# Side-chain preferences of an antibody Fv against a Frankiaceae NUDIX protein

A tryptophan in a loop near the amino terminus marks this site on a NUDIX domain-containing protein from Frankiaceae. The site also includes a second tryptophan, proline-bearing loops, and strands that present aliphatic side chains and an aspartate. All structures and mutation effects described here come from computational prediction, not measurement.

Target sequence, possibly one domain of the protein: MFLLRWPASEARWVLELVRRPGEARWTLPGGHVKPDENPAQAVLRTVREETGYSAVLVAPPHQVPVPAGFGIGRQKAIQVPWWIVQEPVAGDRQPGPHIHVDYLYVGLIDVGCPVTRTGPRPVFRWVGVDDLPGLDLLDGTRLLATDILDRAAAGHLVPRPARSGRRDEPDPGRRPASRP

Starting antibody Fv: VH: QVQLTESGPGLVAPSQSLSITCTVSGFSLTDYHVHWVRQPPGKGLEWLVVIEDDGNTHYNSALKSRLSISKDNSKSQVFLKMNSLQTDDTAMYYCARENPQFYWGQGTTLTVSS VL: DIELTQSPATLSVTPGDSVSLSCRASQSVQIPFHWYQQKSHESPRLLIKYYTVLDSGIPSRFSGSGSGTDFTLSINSVETEDFGMYFCQQAQDFPITFGGGTKLEIK

Backbone model:
């Protein structure tokens, strides 16, 4: 997730980067999608687990509006990501390459508490557009982060309106297997 | 869990100084900004000052000559001082945590009268 | 400074009515714009963040809209627990400023 903040003291948009234990490169906060959740749920959960922050998702430009009444039935629209990218994972002991599909969301920081961790902790940094050239980042991440911060500065971000307050609720049709 | 509690003198004479303490729990002052906001009886909210997680400060320019903010991170306390009190400084005084919206304390009443 | 002007100052309604509260900014406010509710003898409570997004636990009868300089808080079918003061806030520029408030009272 590109997790955004507007600190009034700096009068500029910033986003949070993470450097995980044992890694030199800065990356985006986030994590993997679980079998019983959608990508929007996954990104909100994993960002909260890693950073302690909740976020309000921002719709990508020109997102097609869901027609009125769509949510009455069994189907529910989820927030679409800004980008869906694929990257090859270096083959380890498996034959052939593995492909990871990343769902890239933009969010505005909400409220949260820092997560207490045992053992090595990630390092977090809030960065503005002028900080990006000096950081050890993947070129693709730098390009997209720059685009997001430029759009934010131009006033082109639109927060997702809350209609029912149900965007964060888990799928009610799932029950985890109980295990003592 | 997140809690902010203001404590102050309650009643002060004009021309004296105010000292109010905000004691916080459930979060670290090194991670969040803390603001002071006041509300005169039956009136709106007036922002006074912020102390940032790194100790940097920003004051409402209309009151800057009379205000001072500091904190003690190890004691989880934020201190507001205001000099040269007048009767129109009578208000409820709140501290609030920013991230990025305000989470408000209970407030403490200050009455300035002779 | 960004001044916020709320109207009306007082709104007297019967439970079940739908109402709209206005907040006008003296300069454009992009995203750091929020609404707070303050009930009698209580501290303010966050109601709507980023002018459109309900905070967790806020009933769906509340909604926010607007852009630029004109922002609206709407309450569909007012309930007795909704009366109190409502404040808008901008957090874009220092000094952080609030609207003068709208008092929602039950007729």
């Amino acid at each position: 997730m590109f997790l955004l903040r507007w600190p009034a003291s700096e009068a500029r948009w910033v986003l949070e980067l993470v450097r995980r234990p044992g890694e030199a490169r800065w990356t985006l906060p986030g994590g993997h999608v679980k079998p019983d959740e959608n990508p929007a749920q996954a990104v909100l959960r994993t960002v909260r687990e890693e950073t302690g922050y909740s976020a309000v998702l921002v719709a990508p430009p020109h997102q097609v509006p869901v027609p009125a009444g769509f949510g009455i039935g069994r189907q529910k629209a989820i927030q679409v990501p800004w980008w869906i990218v694929q990257e090859p994972v270096a083959g380890d002991r498996q034959p052939g390459p593995h492909i990871h599909v990343d769902y890239l969301y933009v969010g505005l920081i909400d409220v949260g508490c820092p997560v207490t961790r045992t053992g090595p902790r990630p390092v977090f940094r809030w960065v503005g557009v002028d900080d990006l050239p000096g950081l050890d980042l993947l070129d693709g991440t730098r390009l997209l982060a720059t685009d997001i911060l430029d759009r934010a500065a131009a006033g082109h971000l639109v927060p997702r309106p809350a209609r029912s307050g149900r965007r964060d609720e888990p799928d009610p049709g799932r029950r985890p297997a109980s295990r003592p | 869990q997140v809690q902010l509690t203001e404590s102050g003198p309650g009643l002060v004479a004009p021309s004296q100084s105010l000292s109010i303490t905000c004691t916080v729990s459930g979060f670290s002052l090194t991670d969040y900004h803390v603001h002071w906001v006041r509300q005169p009886p039956g009136k709106g909210l007036e922002w006074l000052v912020v102390i940032e997680d790194d100790g940097n400060t920003h004051y409402n320019s209309a009151l800057k000559s009379r205000l001072s903010i500091s904190k003690d991170n190890s004691k989880s306390q934020v201190f507001l001082k205001m000099n040269s009190l007048q009767t129109d400084d009578t208000a409820m005084y709140y501290c609030a945590r920013e991230n990025p919206q305000f989470y408000w304390g209970q407030g403490t009443t200050l009455t300035v009268s002779s | 400074d960004i001044e916020l002007t709320q109207s009306p100052a007082t709104l007297s309604v019967t439970p079940g009515d739908s109402v709209s509260l206005s907040c006008r900014a003296s300069q454009s406010v992009q995203i750091p714009f929020h609404w707070y509710q303050q009930k009698s003898h209580e501290s303010p409570r966050l109601l709507i963040k980023y002018y459109t997004v309900l905070d967790s636990g806020i009933p769906s009868r509340f909604s926010g809209s607007g852009s630029g300089t004109d922002f609206t808080l709407s309450i569909n079918s007012v309930e007795t627990e909704d009366f109190g003061m409502y404040f808008c806030q901008q957090a874009q520029d220092f000094p952080i400023t609030f609207g003068g408030g709208t008092k929602l009272e039950i007729k």

Residues are numbered sequentially along each chain. Each trial mutates the running best, initially the starting design, and is compared with it.

## 1. Heavy-chain Pro100 to Ala

Mutating heavy-chain Pro100 to Ala gives a gain in predicted affinity. In CDR-H3, the proline rests against target Ile109 and Asp110, whereas alanine keeps only the Ile109 contact. Removing the ring may relax the loop or ease crowding beside the aspartate. Ala100 is carried forward.

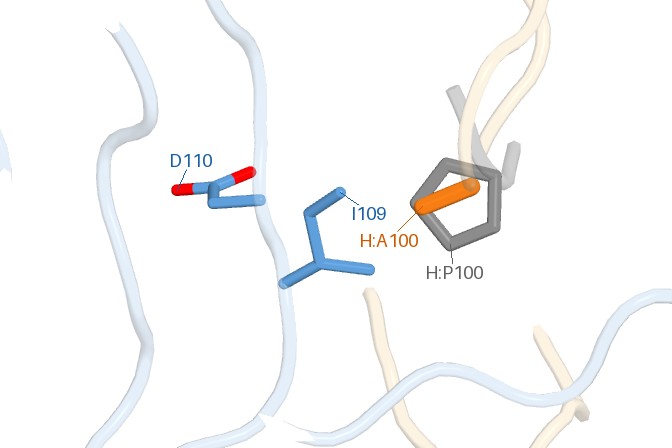
Heavy-chain Pro100 to Ala, with the old side chain in gray, the new one in orange, and target Ile109 and Asp110 in blue. The close-ups each come from a single predicted structure, whose polar contacts are dashed; only those that persist from model to model count as bonds in the text.

## 2. Light-chain Leu54 to Phe

With light-chain Leu54 changed to Phe, the binder is predicted to fall far below the running best. The CDR-L2 leucine lies against target Ala162, and the variant cannot be placed reliably on the target. A rigid ring may be too bulky here, and leucine stays.

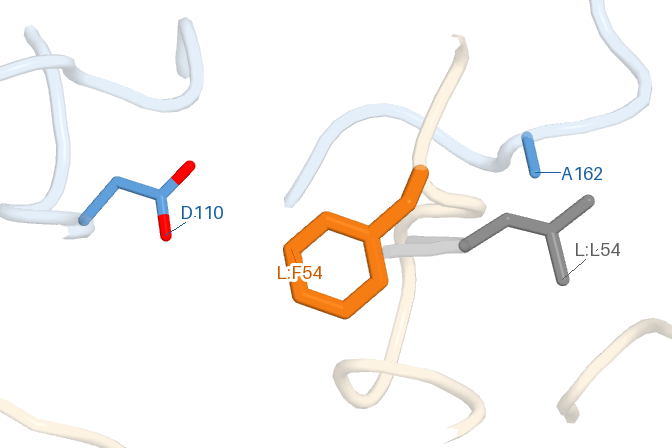
Light-chain Leu54 to Phe, overlaid on the earlier pose, with target Asp110 and Ala162.

## 3. Heavy-chain Asp31 to Ile and light-chain Phe94 to Trp

The variant combining heavy-chain Asp31 to Ile with light-chain Phe94 to Trp shows far inferior modelled binding. Beforehand, Asp31 in CDR-H1 grazes target Pro114, and Phe94 in CDR-L3 covers target Ala8 and Ser9. No dependable complex emerges afterwards. Either the lost charge or the larger ring could be responsible, and neither mutation is kept.

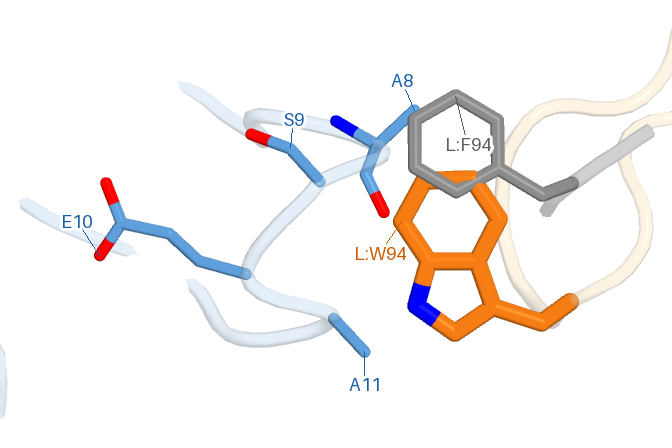
Light-chain Phe94 to Trp, with target Ala8, Ser9, Glu10 and Ala11.

## 4. Light-chain Val53 to Thr

Light-chain Val53 to Thr brings a large loss in predicted affinity. The CDR-L2 valine makes a nonpolar contact with target Val56, while the variant's placement is uncertain. Threonine has nearly the same shape, so the likely cost is putting a hydroxyl where a methyl group suits the surface. Valine is retained.

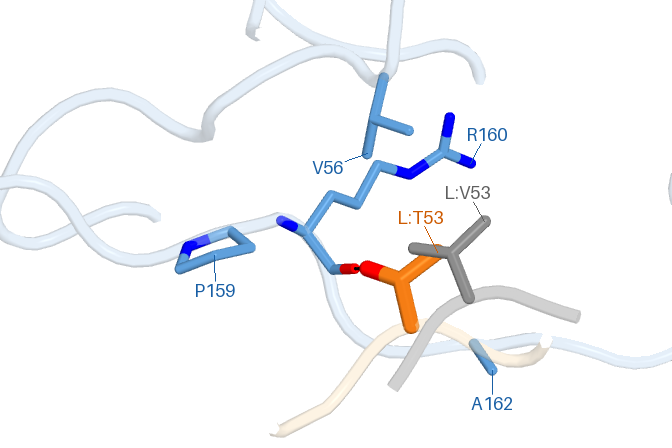
Light-chain Val53 to Thr, with target Val56, Pro159, Arg160 and Ala162.

## 5. Heavy-chain Tyr32 to Arg

With heavy-chain Tyr32 mutated to Arg, the binder roughly matches the running best in the prediction. The CDR-H1 tyrosine hydrogen-bonds to the backbone of target Gly112 and Cys113, whereas arginine leans on target Tyr53. The new contact may compensate, or those bonds may contribute little. Tyrosine stays.

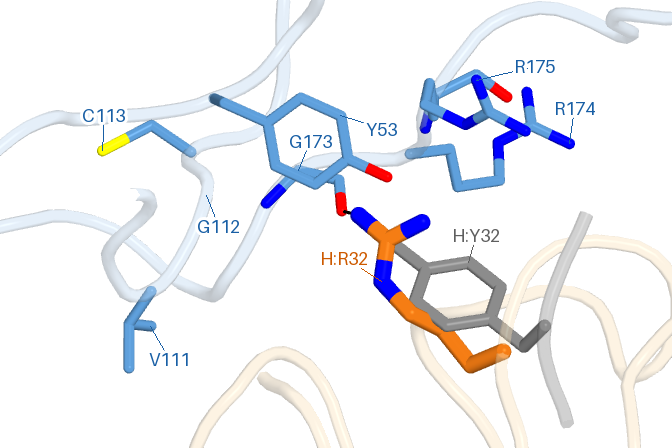
Heavy-chain Tyr32 to Arg, with target residues including Tyr53, Gly112 and Cys113.

## 6. Heavy-chain Asn99 to His

Set against the running best, heavy-chain Asn99 to His is essentially indistinguishable in computed binding. The CDR-H3 asparagine only skims the target, while histidine contacts target Arg5, Tyr53 and Ile109 and hydrogen-bonds to that tyrosine. The cost of burying a polar ring may offset the closer fit. The mutation is not adopted.

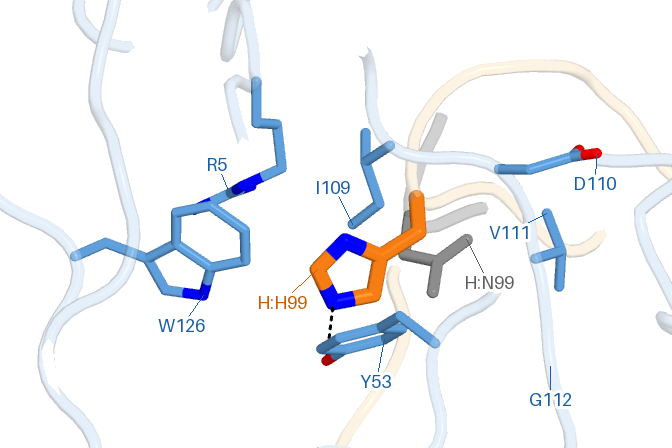
Heavy-chain Asn99 to His, with target residues including Arg5, Tyr53 and Ile109.

## 7. Light-chain Phe94 to Val

Light-chain Phe94 to Val leaves predicted affinity about unchanged. Both side chains sit against target Ala8 and Ser9, suggesting that these small residues can be covered without an aromatic ring. The running best keeps phenylalanine.

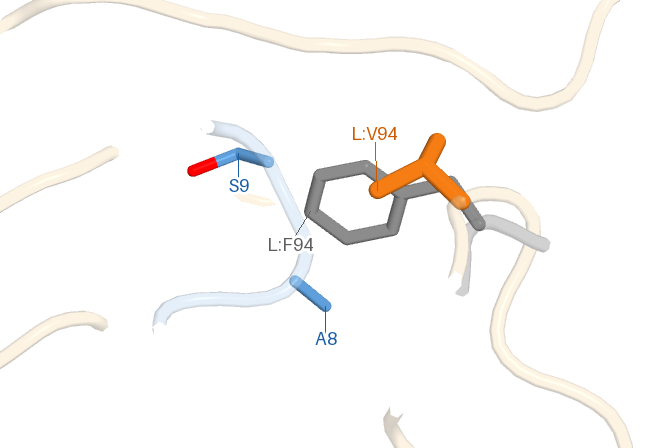
Light-chain Phe94 to Val, with target Ala8 and Ser9.

## 8. Light-chain Ile31 to Asp

With light-chain Ile31 changed to Asp, the binder is predicted to underperform the running best by a wide margin. The CDR-L1 isoleucine occupies a hydrophobic patch formed by target Trp13, Leu108 and Leu157, and the variant has no well-defined binding mode. A carboxylate there would probably shed water without finding a polar partner. Isoleucine remains.

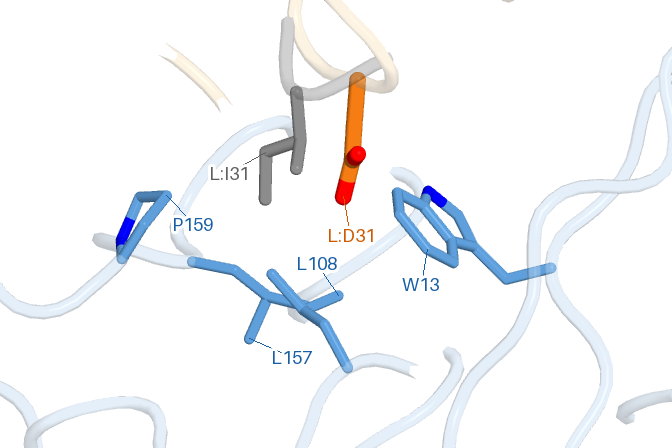
Light-chain Ile31 to Asp, overlaid on the earlier pose, with target Trp13, Leu108, Leu157 and Pro159.

## 9. Heavy-chain Tyr32 to Ile and light-chain Tyr50 to Ala

Pairing heavy-chain Tyr32 to Ile with light-chain Tyr50 to Ala makes modelled binding far inferior. Tyr50 in CDR-L2 spans target Val56, Leu108 and Pro159 and hydrogen-bonds to the backbone of target Ile109, while heavy-chain Tyr32 bonds to the target backbone at Gly112 and Cys113. The variant yields no trustworthy arrangement. Because heavy-chain position 32 tolerates arginine, losing Tyr50 is the likelier cause, although this trial cannot separate the two. Both tyrosines stay.

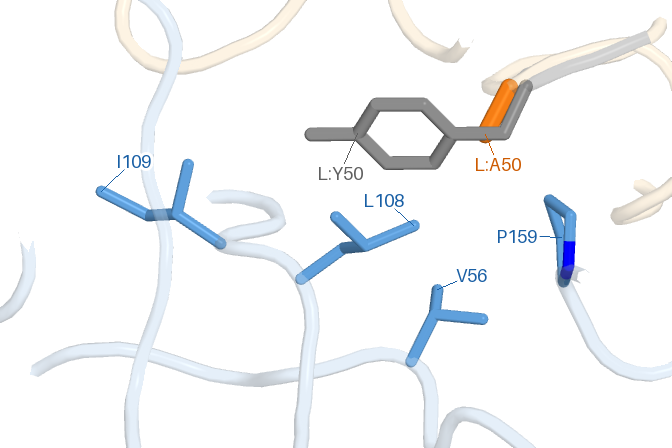
Light-chain Tyr50 to Ala, overlaid on the earlier pose, with target Val56, Leu108, Ile109 and Pro159.

## 10. Light-chain Pro32 to Leu

Light-chain Pro32 to Leu raises predicted affinity. The CDR-L1 proline meets only target Trp6, but leucine reaches target Trp13 as well, and light-chain Gln30 gains a hydrogen bond to Trp13. The longer aliphatic side chain appears well suited to the broad indole surfaces. Leu32 joins the running best.

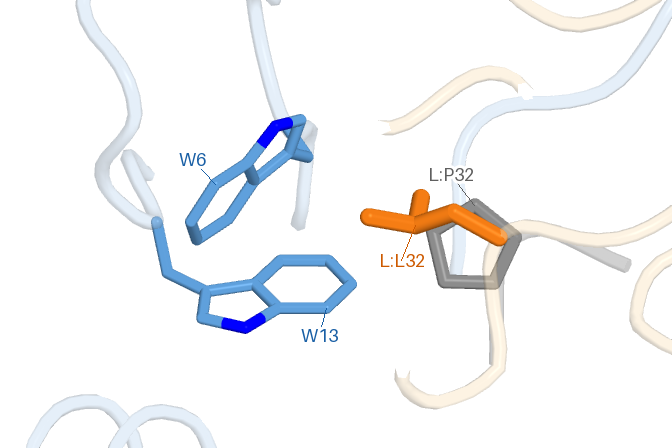
Light-chain Pro32 to Leu, with target Trp6 and Trp13.

## 11. Heavy-chain Tyr103 to Lys and light-chain Phe94 to Ser

With heavy-chain Tyr103 to Lys and light-chain Phe94 to Ser in place, the binder is predicted to underperform the running best. Lysine loses the CDR-H3 tyrosine's faint contact with target Val111, and serine merely brushes target Ala8 and Ser9. Since valine preserves both that packing and the predicted affinity, reduced nonpolar coverage is a plausible cause, though the lysine may contribute. Both mutations are dropped.

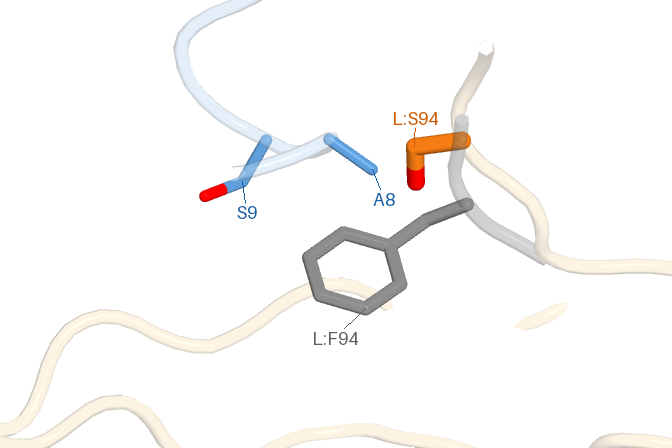
Light-chain Phe94 to Ser, with target Ala8 and Ser9.

## 12. Light-chain Ser56 to Thr and Gln92 to Phe

The variant carrying light-chain Ser56 to Thr and Gln92 to Phe is superior to the running best in computed binding. In CDR-L2, serine has no consistent target contact, and threonine just reaches target Pro170. In CDR-L3, phenylalanine keeps glutamine's packing against target Trp6, along with the hydrogen bond made by its own backbone. An aromatic partner may suit the indole better, but neither mutation is tested alone. Both are carried forward.

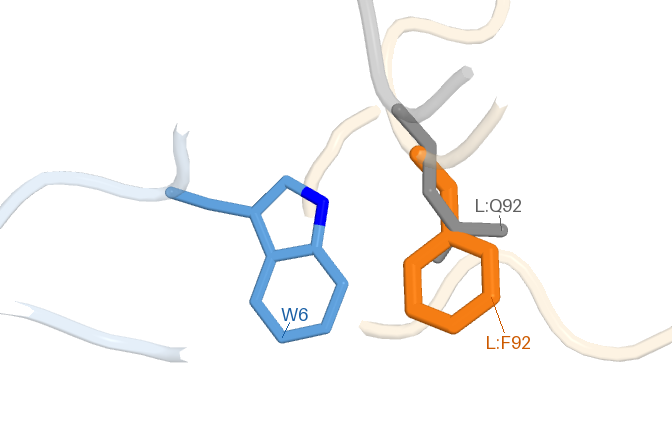
Light-chain Gln92 to Phe, with target Trp6.

## 13. Light-chain Lys49 to Asp

Light-chain Lys49 to Asp causes a large drop in predicted affinity. This framework lysine lies against target Val56 and forms a salt bridge with target Asp110, whereas the variant cannot be positioned with confidence. Charge reversal probably turns attraction into repulsion, especially as light-chain Asp55 also sits near that target aspartate. Lysine is kept.

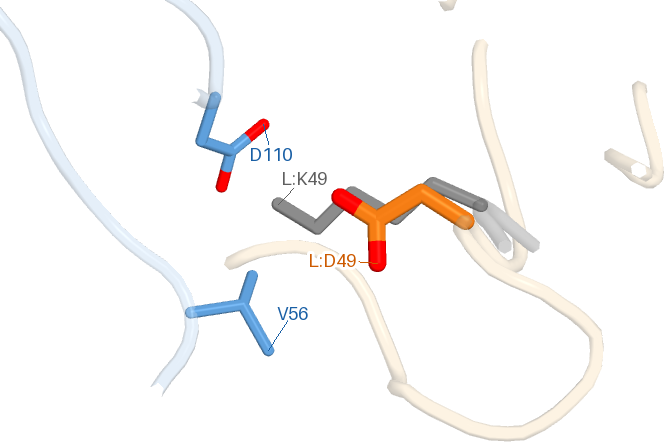
Light-chain Lys49 to Asp, with target Val56 and Asp110.

## 14. Heavy-chain Glu52 to Leu

With heavy-chain Glu52 mutated to Leu, the binder is predicted to perform about as well as the running best. The CDR-H2 glutamate's hydrogen bond to target Ser9 gives way to a glancing contact, and the binder shifts on the target. The bond therefore seems dispensable, but glutamate stays.

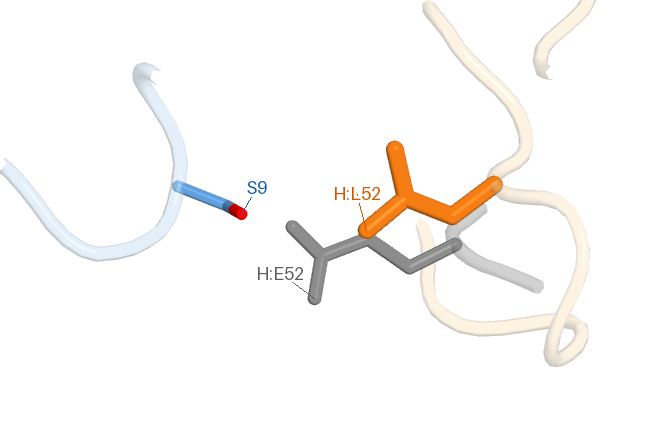
Heavy-chain Glu52 to Leu, with target Ser9.

## 15. Light-chain Leu32 to Phe and Phe92 to Arg

Together, light-chain Leu32 to Phe and Phe92 to Arg give far inferior modelled binding. Both original residues contact target Trp6, with leucine also reaching target Trp13, and the variant's geometry is unresolved. Phenylalanine may crowd the tryptophans, arginine may bring charge into a nonpolar contact, or both. Neither is adopted.

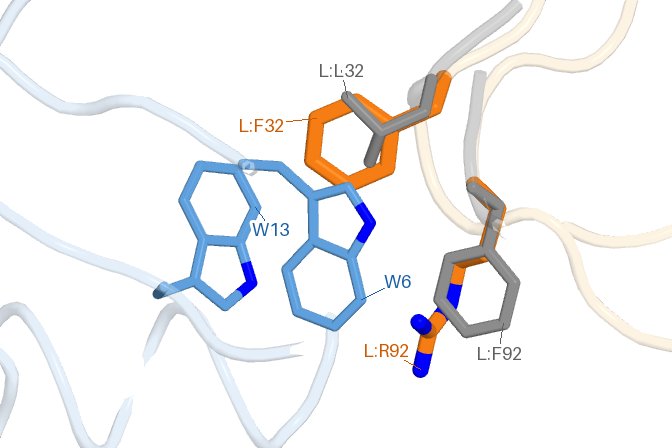
Light-chain Leu32 to Phe and Phe92 to Arg, with target Trp6 and Trp13.

## 16. Heavy-chain Asn99 to Ile and light-chain Phe94 to Ile

Heavy-chain Asn99 to Ile with light-chain Phe94 to Ile yields a gain in predicted affinity. By this stage, Asn99 contacts target Tyr53 and Ile109 and hydrogen-bonds to the backbone of target Asp110. Isoleucine gives up that bond and adds packing against target Arg5. Light-chain Ile94 still covers target Ala8 and Ser9, and the binder's pose shifts.

Histidine at heavy-chain position 99 reaches the same residues without benefit in an earlier design, so nonpolar character may matter more than contact alone. The gain nevertheless belongs to the pair, and both mutations are kept.

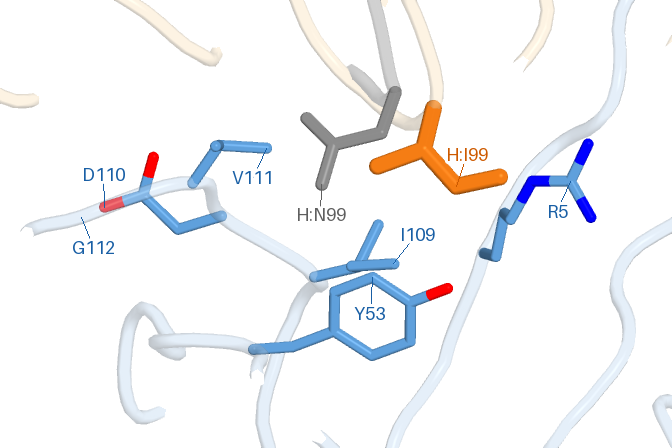
Heavy-chain Asn99 to Ile, with target residues including Arg5, Tyr53, Ile109 and Asp110.

## The resulting design and the target's preferences

The design from trial 16 is the overall best, with a confidently modelled interface and far better predicted binding than the start. It carries heavy-chain Asn99 to Ile and Pro100 to Ala, together with light-chain Pro32 to Leu, Ser56 to Thr, Gln92 to Phe and Phe94 to Ile.

Final sequence: VH: QVQLTESGPGLVAPSQSLSITCTVSGFSLTDYHVHWVRQPPGKGLEWLVVIEDDGNTHYNSALKSRLSISKDNSKSQVFLKMNSLQTDDTAMYYCAREIAQFYWGQGTTLTVSS VL: DIELTQSPATLSVTPGDSVSLSCRASQSVQILFHWYQQKSHESPRLLIKYYTVLDTGIPSRFSGSGSGTDFTLSINSVETEDFGMYFCQQAFDIPITFGGGTKLEIK

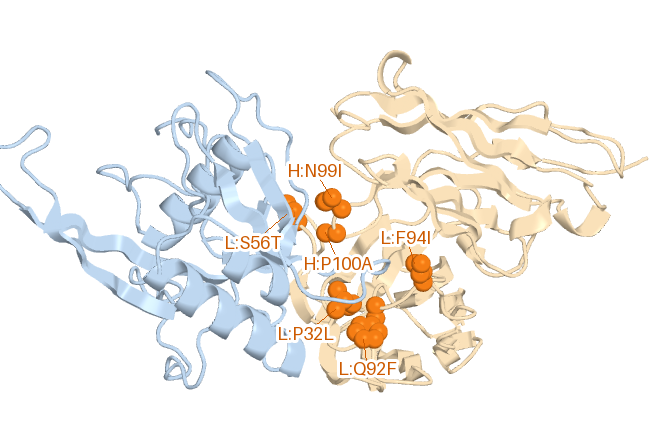
The final complex, with the target in pale blue, the binder in pale orange, and side chains that differ from the start as orange spheres.

The predictions favor a largely nonpolar interface carried by the light chain. Its aliphatic Ile31 and Leu32 cover the patch around target Trp6, Trp13 and Leu108, its Tyr50 and Val53 meet target Val56, and its Lys49 supplies a positive charge for target Asp110. Alanine is preferred to proline at heavy-chain position 100. With less certainty, because they arrive in paired mutations, the predictions also favor an aromatic ring at light-chain position 92 and isoleucine at light-chain 94 and heavy-chain 99. The hydrogen bonds from heavy-chain positions 32 and 52 appear replaceable.

The changes most clearly disfavored by the predictions are all in the light chain: negative charge at 31 or 49, a hydroxyl at 53, and a bulky ring at 54. Paired mutations further suggest caution about truncating light-chain Tyr50, or placing phenylalanine at 32, arginine at 92, or tryptophan or serine at 94 in that chain.